# Editing a minibinder against a Wohlfahrtiimonas phage tail protein

Target, a phage tail protein from Wohlfahrtiimonas: MSEQKTVRLSKPVMVGETEYTEIVVREPNVIALKGLSLHALQFGHTDPLIELLPKITEPRLSQTVIKKMSVKDISKFALVVTAFLVDPLDWAEEEEQMEA

Starting binder: SPEMVEALGKEIIQLMKENLALIFKILKLNKDPKVEDRVVELYIKMNSVVKDAMRKVREDPENAEKILREAIEKLKAIKKELEETLKKVIEALQ

This is the structural model for those sequences.
Amino acid sequence: MSEQKTVRLSKPVMVGETEYTEIVVREPNVIALKGLSLHALQFGHTDPLIELLPKITEPRLSQTVIKKMSVKDISKFALVVTAFLVDPLDWAEEEEQMEA
Amino acid sequence: SPEMVEALGKEIIQLMKENLALIFKILKLNKDPKVEDRVVELYIKMNSVVKDAMRKVREDPENAEKILREAIEKLKAIKKELEETLKKVIEALQ
């Protein structure tokens, strides 16, 4: 429940008066994921990611800051989120659904 | 045929899972920022391949089989590069 990962940014971001080159991303819980498509997040779609990241980043990244980030840095966040959501059991269930 | 289109879709999903697993293995072991940058580029590319294929299938369903086979070849090329990259990262640890 308390897993976290650090994203190293290619381009620093300003949060308040502080410049950050690294952002901590916490493992999302059910509340953070409410209303978001897990499938879309797992495949790197940006719309649900923009909604999710403010809830799980430290320092907290606003949607405005996230929307200004490079595709490269956004993709790093997408990879981290996917890593939290991908579970060997989930992959097995997903594979069974595709076979049905 | 519908059966072939379904099989190609399953192969794409499997390749995406395999490519993601390779990406995570590389990122866990790698210390070189240039390698990290390349791996992120390949992640962007593989997602774009699938997104473009799905769009093309929606726009031209009669050629779905051809479109999906082309996407599969692109995903296999990415897989090959990820495998070579992982080998180099492992060698650098020795």

All structures and binding outcomes here were computed, and none was measured.

## The two contact helices

Round 1 combined A21M in binder helix 1 with V40R in helix 2. A21 grazed target W91, and V40 lay against target K76. The variant was predicted to engage the target far less strongly than the starting design, and no reliable complex emerged. Arginine beside a lysine may have been repulsive, though either edit could have been responsible.

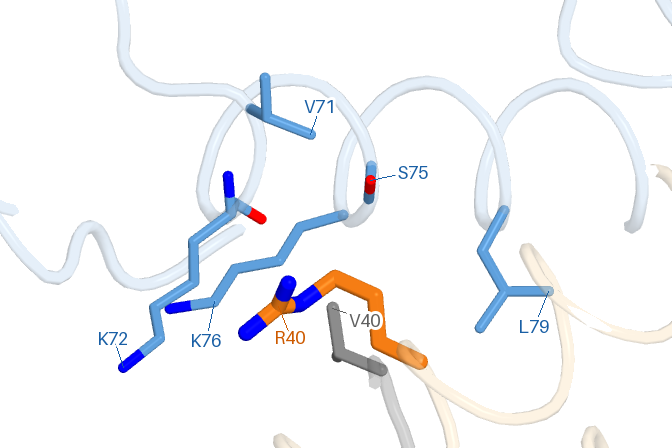
V40R near target K72, S75 and K76, with the old side chain in gray, the new one in orange and target residues in blue. Each close-up shows one of several predicted models, with close polar atoms joined by dashes; the text goes by what most predictions agree on, which may be fewer bonds.

Round 2 tried M16Q in helix 1, where methionine touched target F43. Once it was introduced, the predicted interaction strengthened greatly, and the edit was carried forward. Glutamine still touched F43, so the contacts did not explain the gain. Perhaps a polar tip suited a partly exposed site.

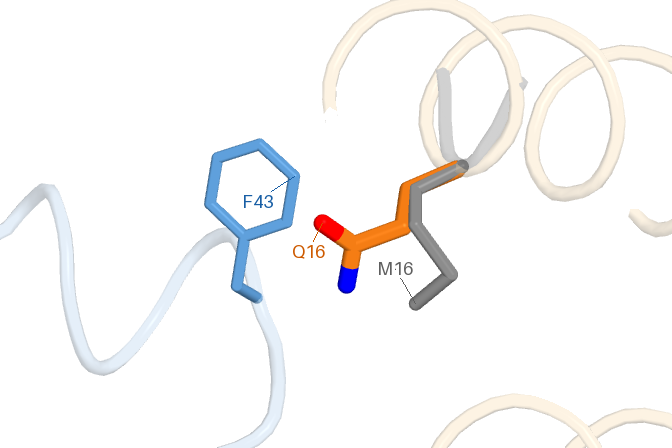
M16Q beside target F43, with the old binder laid onto the new pose.

Round 3 paired F24N with I44L. In helix 1, F24 covered target L79, T82, A83 and P88, while I44 in helix 2 met target V71, K72 and S75. The pair fell far below the best design so far in predicted binding. N24 only brushed L79 and T82, L44 lost K72, and the binder shifted, pulling its K17 and L20 off target W91. Asparagine probably suited this largely nonpolar patch poorly, but its effect was not isolated.

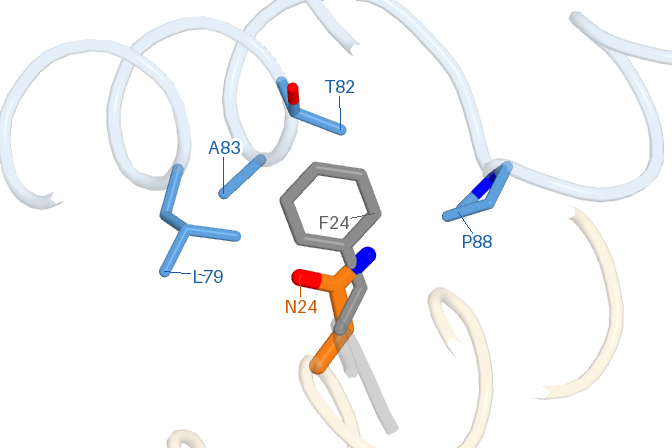
F24N with target L79, T82, A83 and P88.

## Helix 1 near target F43, P88 and W91

Round 4 made L20F and E36Q. Binder L20 rested against target F43 and W91, and E36 in helix 2 grazed target R8. This variant was predicted to bind less strongly than the best design so far. F20 kept both aromatic partners, while Q36 made no lasting contact. Extra bulk at 20 or the lost attraction to R8 could have been the cause.

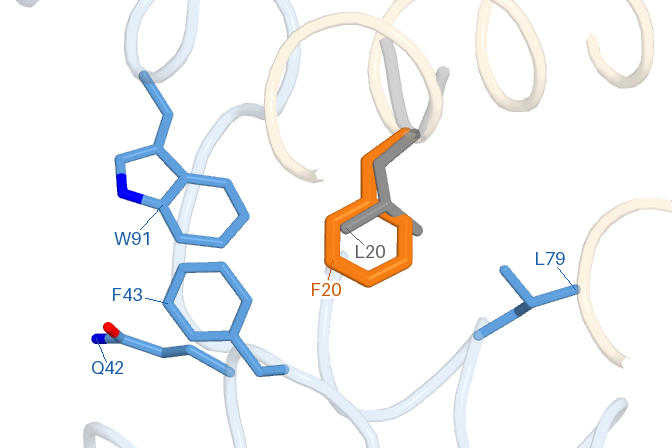
L20F with target Q42, F43, L79 and W91.

Round 5 combined L20N, at the same contact with F43 and W91, with K79P in binder helix 3, where the lysine had no steady target partner. With these edits, the modelled interaction weakened sharply, and the binder could not be placed reliably. Proline tends to break helices, so the result said little about asparagine alone.

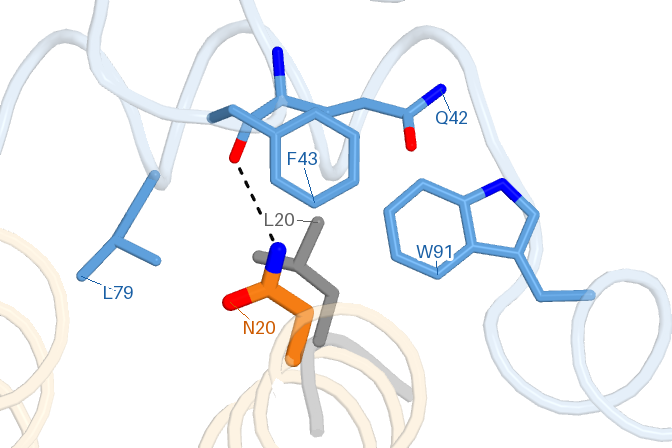
L20N near target Q42, F43, L79 and W91.

Round 6 tested A21G, where the binder's alanine now sat against target P88. In the prediction it underperformed the best design so far. Glycine hardly reached P88, although binder K25 picked up target L89. Removing the methyl group probably cost both a snug contact and some helix stability.

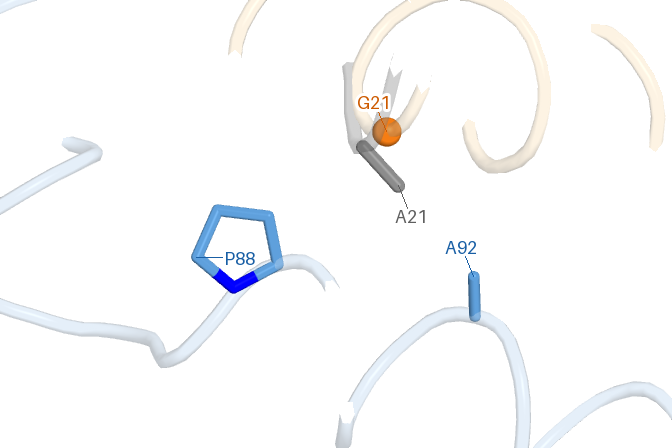
A21G with target P88 and A92.

## Helix 2 along the target's K72 to L79 stretch

Round 7 made Y43W, replacing a binder tyrosine that lay across target S75, A78 and L79. The variant was predicted to engage the target far less strongly than the best design so far. No dependable binding arrangement was found, plausibly because the larger indole ring did not fit.

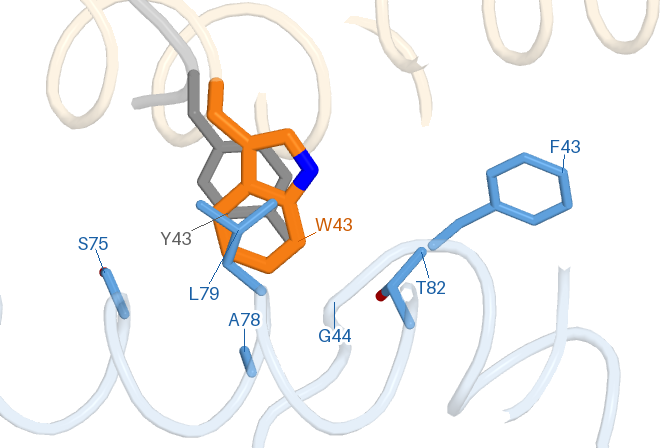
Y43W near target S75, A78, L79 and T82.

Round 8 tried D37F, where the binder's aspartate formed a salt bridge with target K72. Once it was in place, predicted binding dropped steeply, and the model offered no trustworthy complex. The likely reason was the exchange of a charge pair for a bulky, greasy ring in a positively charged area.

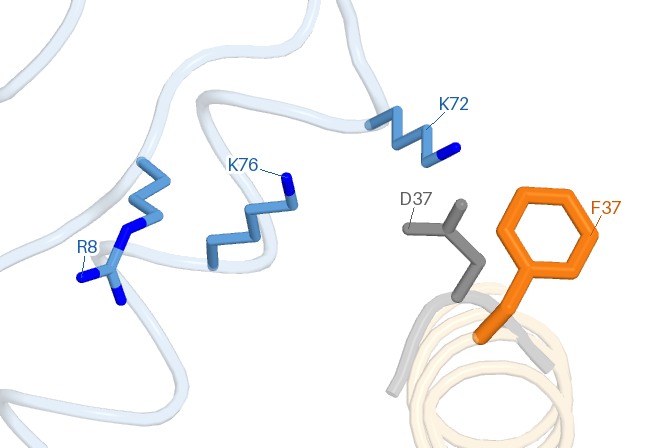
D37F near target R8, K72 and K76.

## Helix 1 across target L79 to W91

Round 9 combined E18Q and F24L. Binder E18 had no steady target contact, while F24 covered target L79, T82, A83 and P88. The pair outperformed the best design so far in predicted binding, and both edits were kept. Q18 stayed clear of the target, L24 retained only A83, and binder L27 gained L79. The smaller side chain may have let the helix settle better, but this round could not separate the edits.

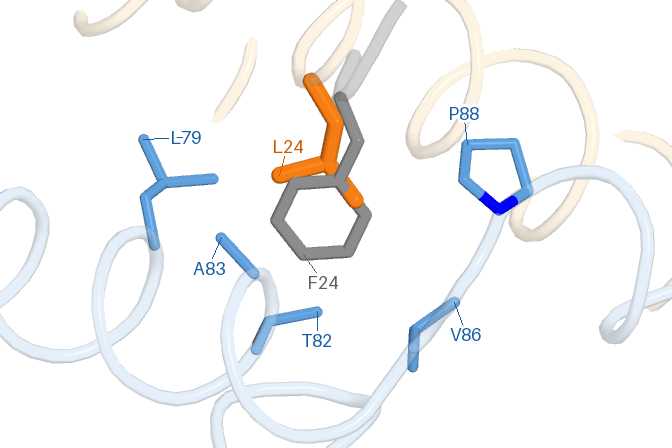
F24L with target L79, T82, A83, V86 and P88.

Round 10 tested I23L, where the binder's isoleucine touched target L79. The variant was expected to bind less strongly than the best design so far. Leucine made no persistent contact, suggesting that reaching L79 depended on where the side chain branched.

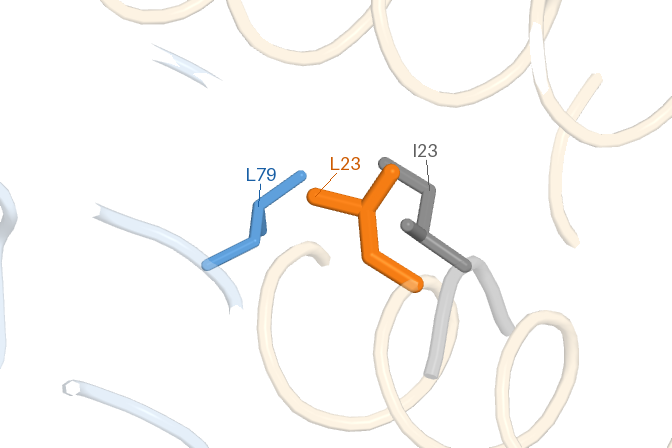
I23L beside target L79.

Round 11 paired L20A with A21E. Binder L20 now met target T82 and W91, and A21 lightly touched target P88. With both introduced, the computed interaction weakened greatly. The binder shifted, A20 only skimmed W91, and E21 found no stable partner. Alanine may have been too small, or glutamate unwelcome beside a nonpolar surface.

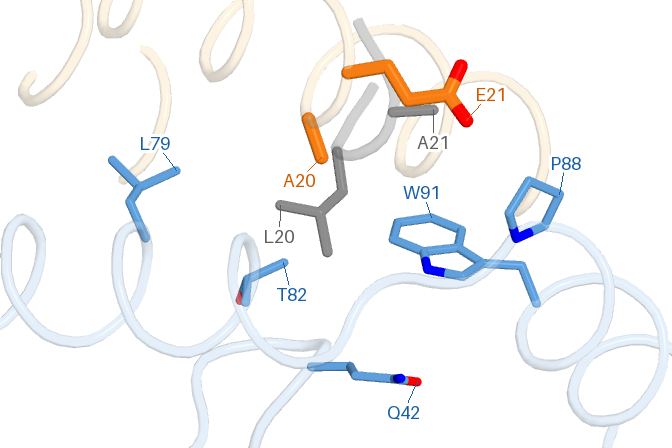
L20A and A21E with target T82, P88 and W91.

Round 12 made L24F, restoring the original residue where the binder's leucine touched target A83. It trailed the best design so far in predicted binding. The ring regained L79, T82 and P88, and binder Q14 reached target E95, but binder L27 lost L79. Since Q18 stayed in place, this showed that the model preferred leucine itself, perhaps because the ring hindered neighboring contacts.

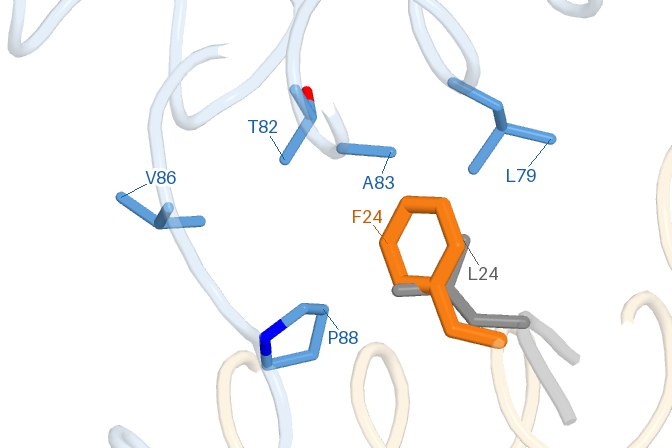
L24F with target L79, T82, A83, V86 and P88.

Round 13 tried L20T, where the binder's leucine lay against target T82 and W91. The variant was predicted to engage the target more strongly than the best design so far, and it was carried forward. T20 kept W91 but not T82, binder L24 gained target L79, and binder Y43 lost target A78. A compact, branched side chain may have allowed better seating while still covering W91.

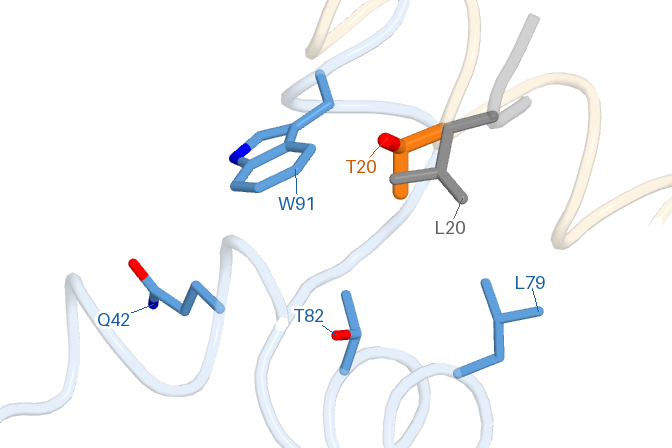
L20T with target Q42, L79, T82 and W91.

## The central contacts and the rim

Round 14 tested Y43F on the binder, whose tyrosine touched target S75 and L79. Once the hydroxyl was removed, the predicted interaction weakened. The new ring kept both partners and added A78, while binder L24 traded target L79 for T82 and V86. The hydroxyl may have helped position the ring, although no hydrogen bond was identified.

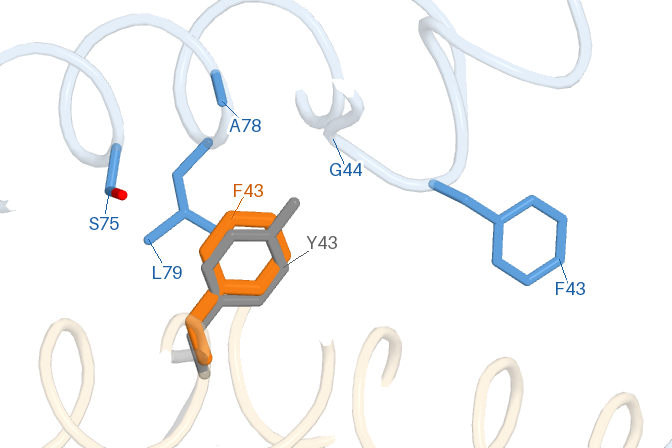
Binder Y43F with target S75, A78 and L79.

Round 15 combined Q14E and A21M in helix 1. Q14 had no steady partner, whereas A21 now nestled among target P88, W91 and A92. The pair underperformed the best design so far in the prediction. E14 brushed target Q97, M21 kept only W91, and binder L24 lost P88. Methionine was probably too long for this niche, though the added charge could also have mattered.

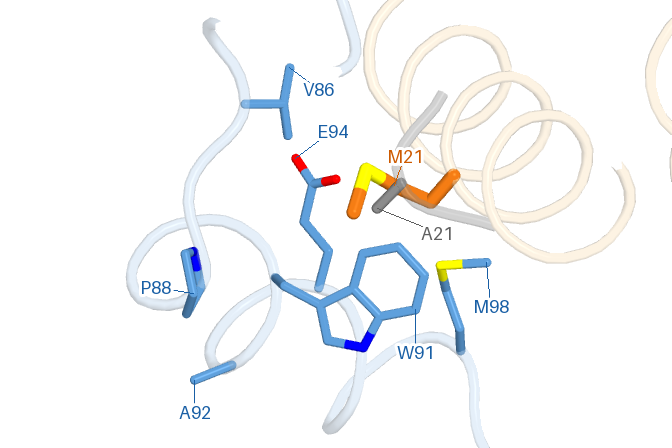
A21M with target P88, W91 and A92.

Round 16 made E11Q in helix 1 and N30S in the following loop, where neither original residue held a target contact. The variant was predicted to bind about as strongly as the best design so far, and it was not kept. Q11 reached target M98, and S30 stayed clear. Both sites were probably too peripheral for such mild changes to matter.

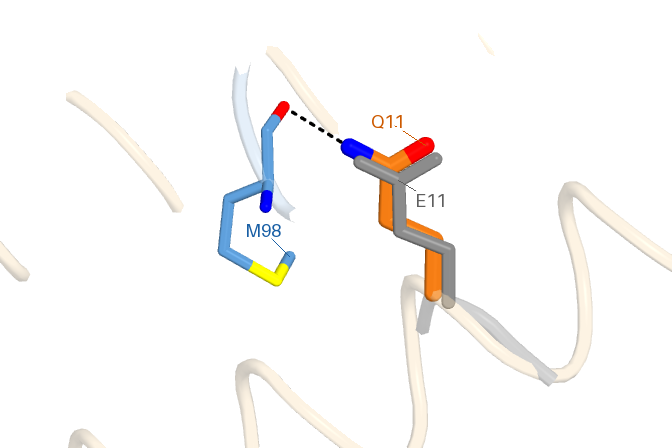
E11Q beside target M98.

Round 17 paired K17I with L24Y. Binder K17 lay against target F43 and W91, and L24 touched target L79, A83 and P88. With these edits, modelled binding weakened sharply. I17 kept both aromatic partners, but Y24 lost L79 and binder A21 lost A92. A ring at 24 may again have fitted poorly, and losing lysine's reach or charge could have contributed.

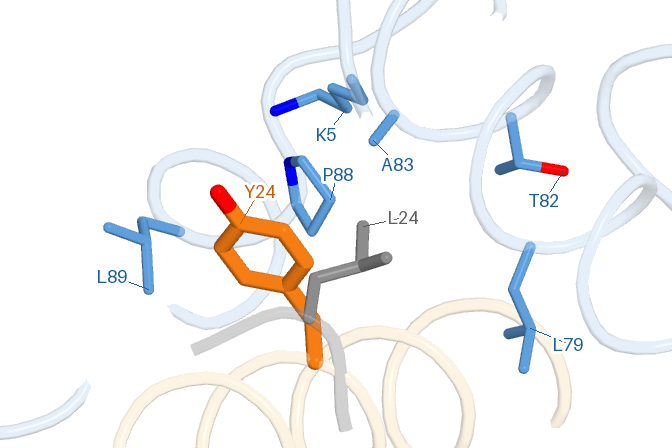
L24Y with target L79, T82, A83 and P88.

Round 18 tried Y43K, replacing the binder tyrosine that rested on target S75 and L79. It fell short of the best design so far in predicted binding. Lysine kept only L79, and binder L24 swapped target L79 for V86. A flexible, charged chain probably could not replace the ring's flat surface.

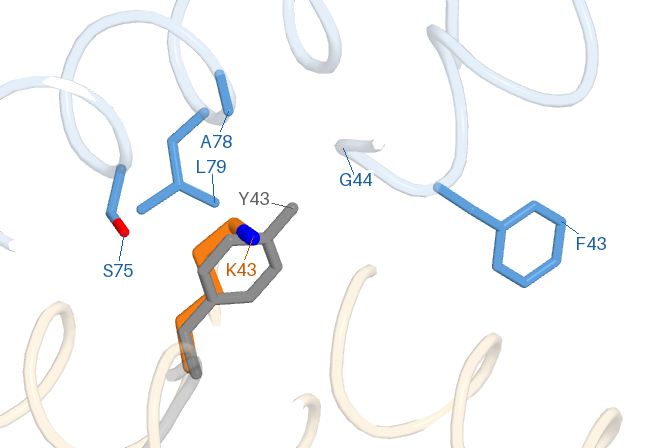
Y43K with target S75, A78 and L79.

## The whole interface

The best design overall came from round 13 and carried M16Q, E18Q, L20T and F24L. It was predicted to bind far better than the start, with a confidently modelled interface.

Final binder: SPEMVEALGKEIIQLQKQNTALILKILKLNKDPKVEDRVVELYIKMNSVVKDAMRKVREDPENAEKILREAIEKLKAIKKELEETLKKVIEALQ

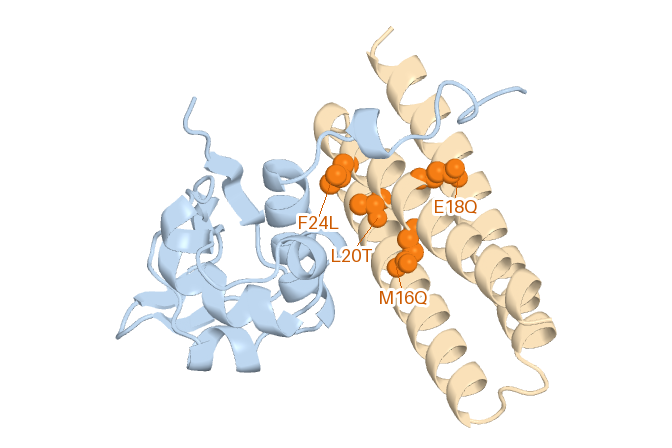
The final complex, with the target in pale blue, the binder in pale orange and side chains that differ from the start as orange spheres.

On binder helix 1, the predictions favored modest side chains that fitted together: glutamine at 16 against target F43, threonine at 20 against W91, and alanine at 21 among P88, W91 and A92. Binder I23, L24 and L27 gathered around target L79, with isoleucine preferred over leucine at 23 and leucine over phenylalanine at 24. Binder K17 spanned target F43 and W91, but was never varied alone.

On helix 2, they favored aspartate at 37 opposite target K72, and tyrosine at 43 over target S75 and L79. Binder V40 and I44 supplied nonpolar contacts with target K76 and with V71, K72 and S75, though each was edited only in a pair.

The predictions argued most clearly against giving up the salt bridge, replacing binder Y43 with tryptophan, phenylalanine or lysine, putting glycine at 21, or putting a ring at 24. Paired edits also cast doubt on large or charged residues at 21, arginine at 40 and proline in helix 3. Overall, they favored a good fit around target L79 and W91 over added bulk or extra contacts.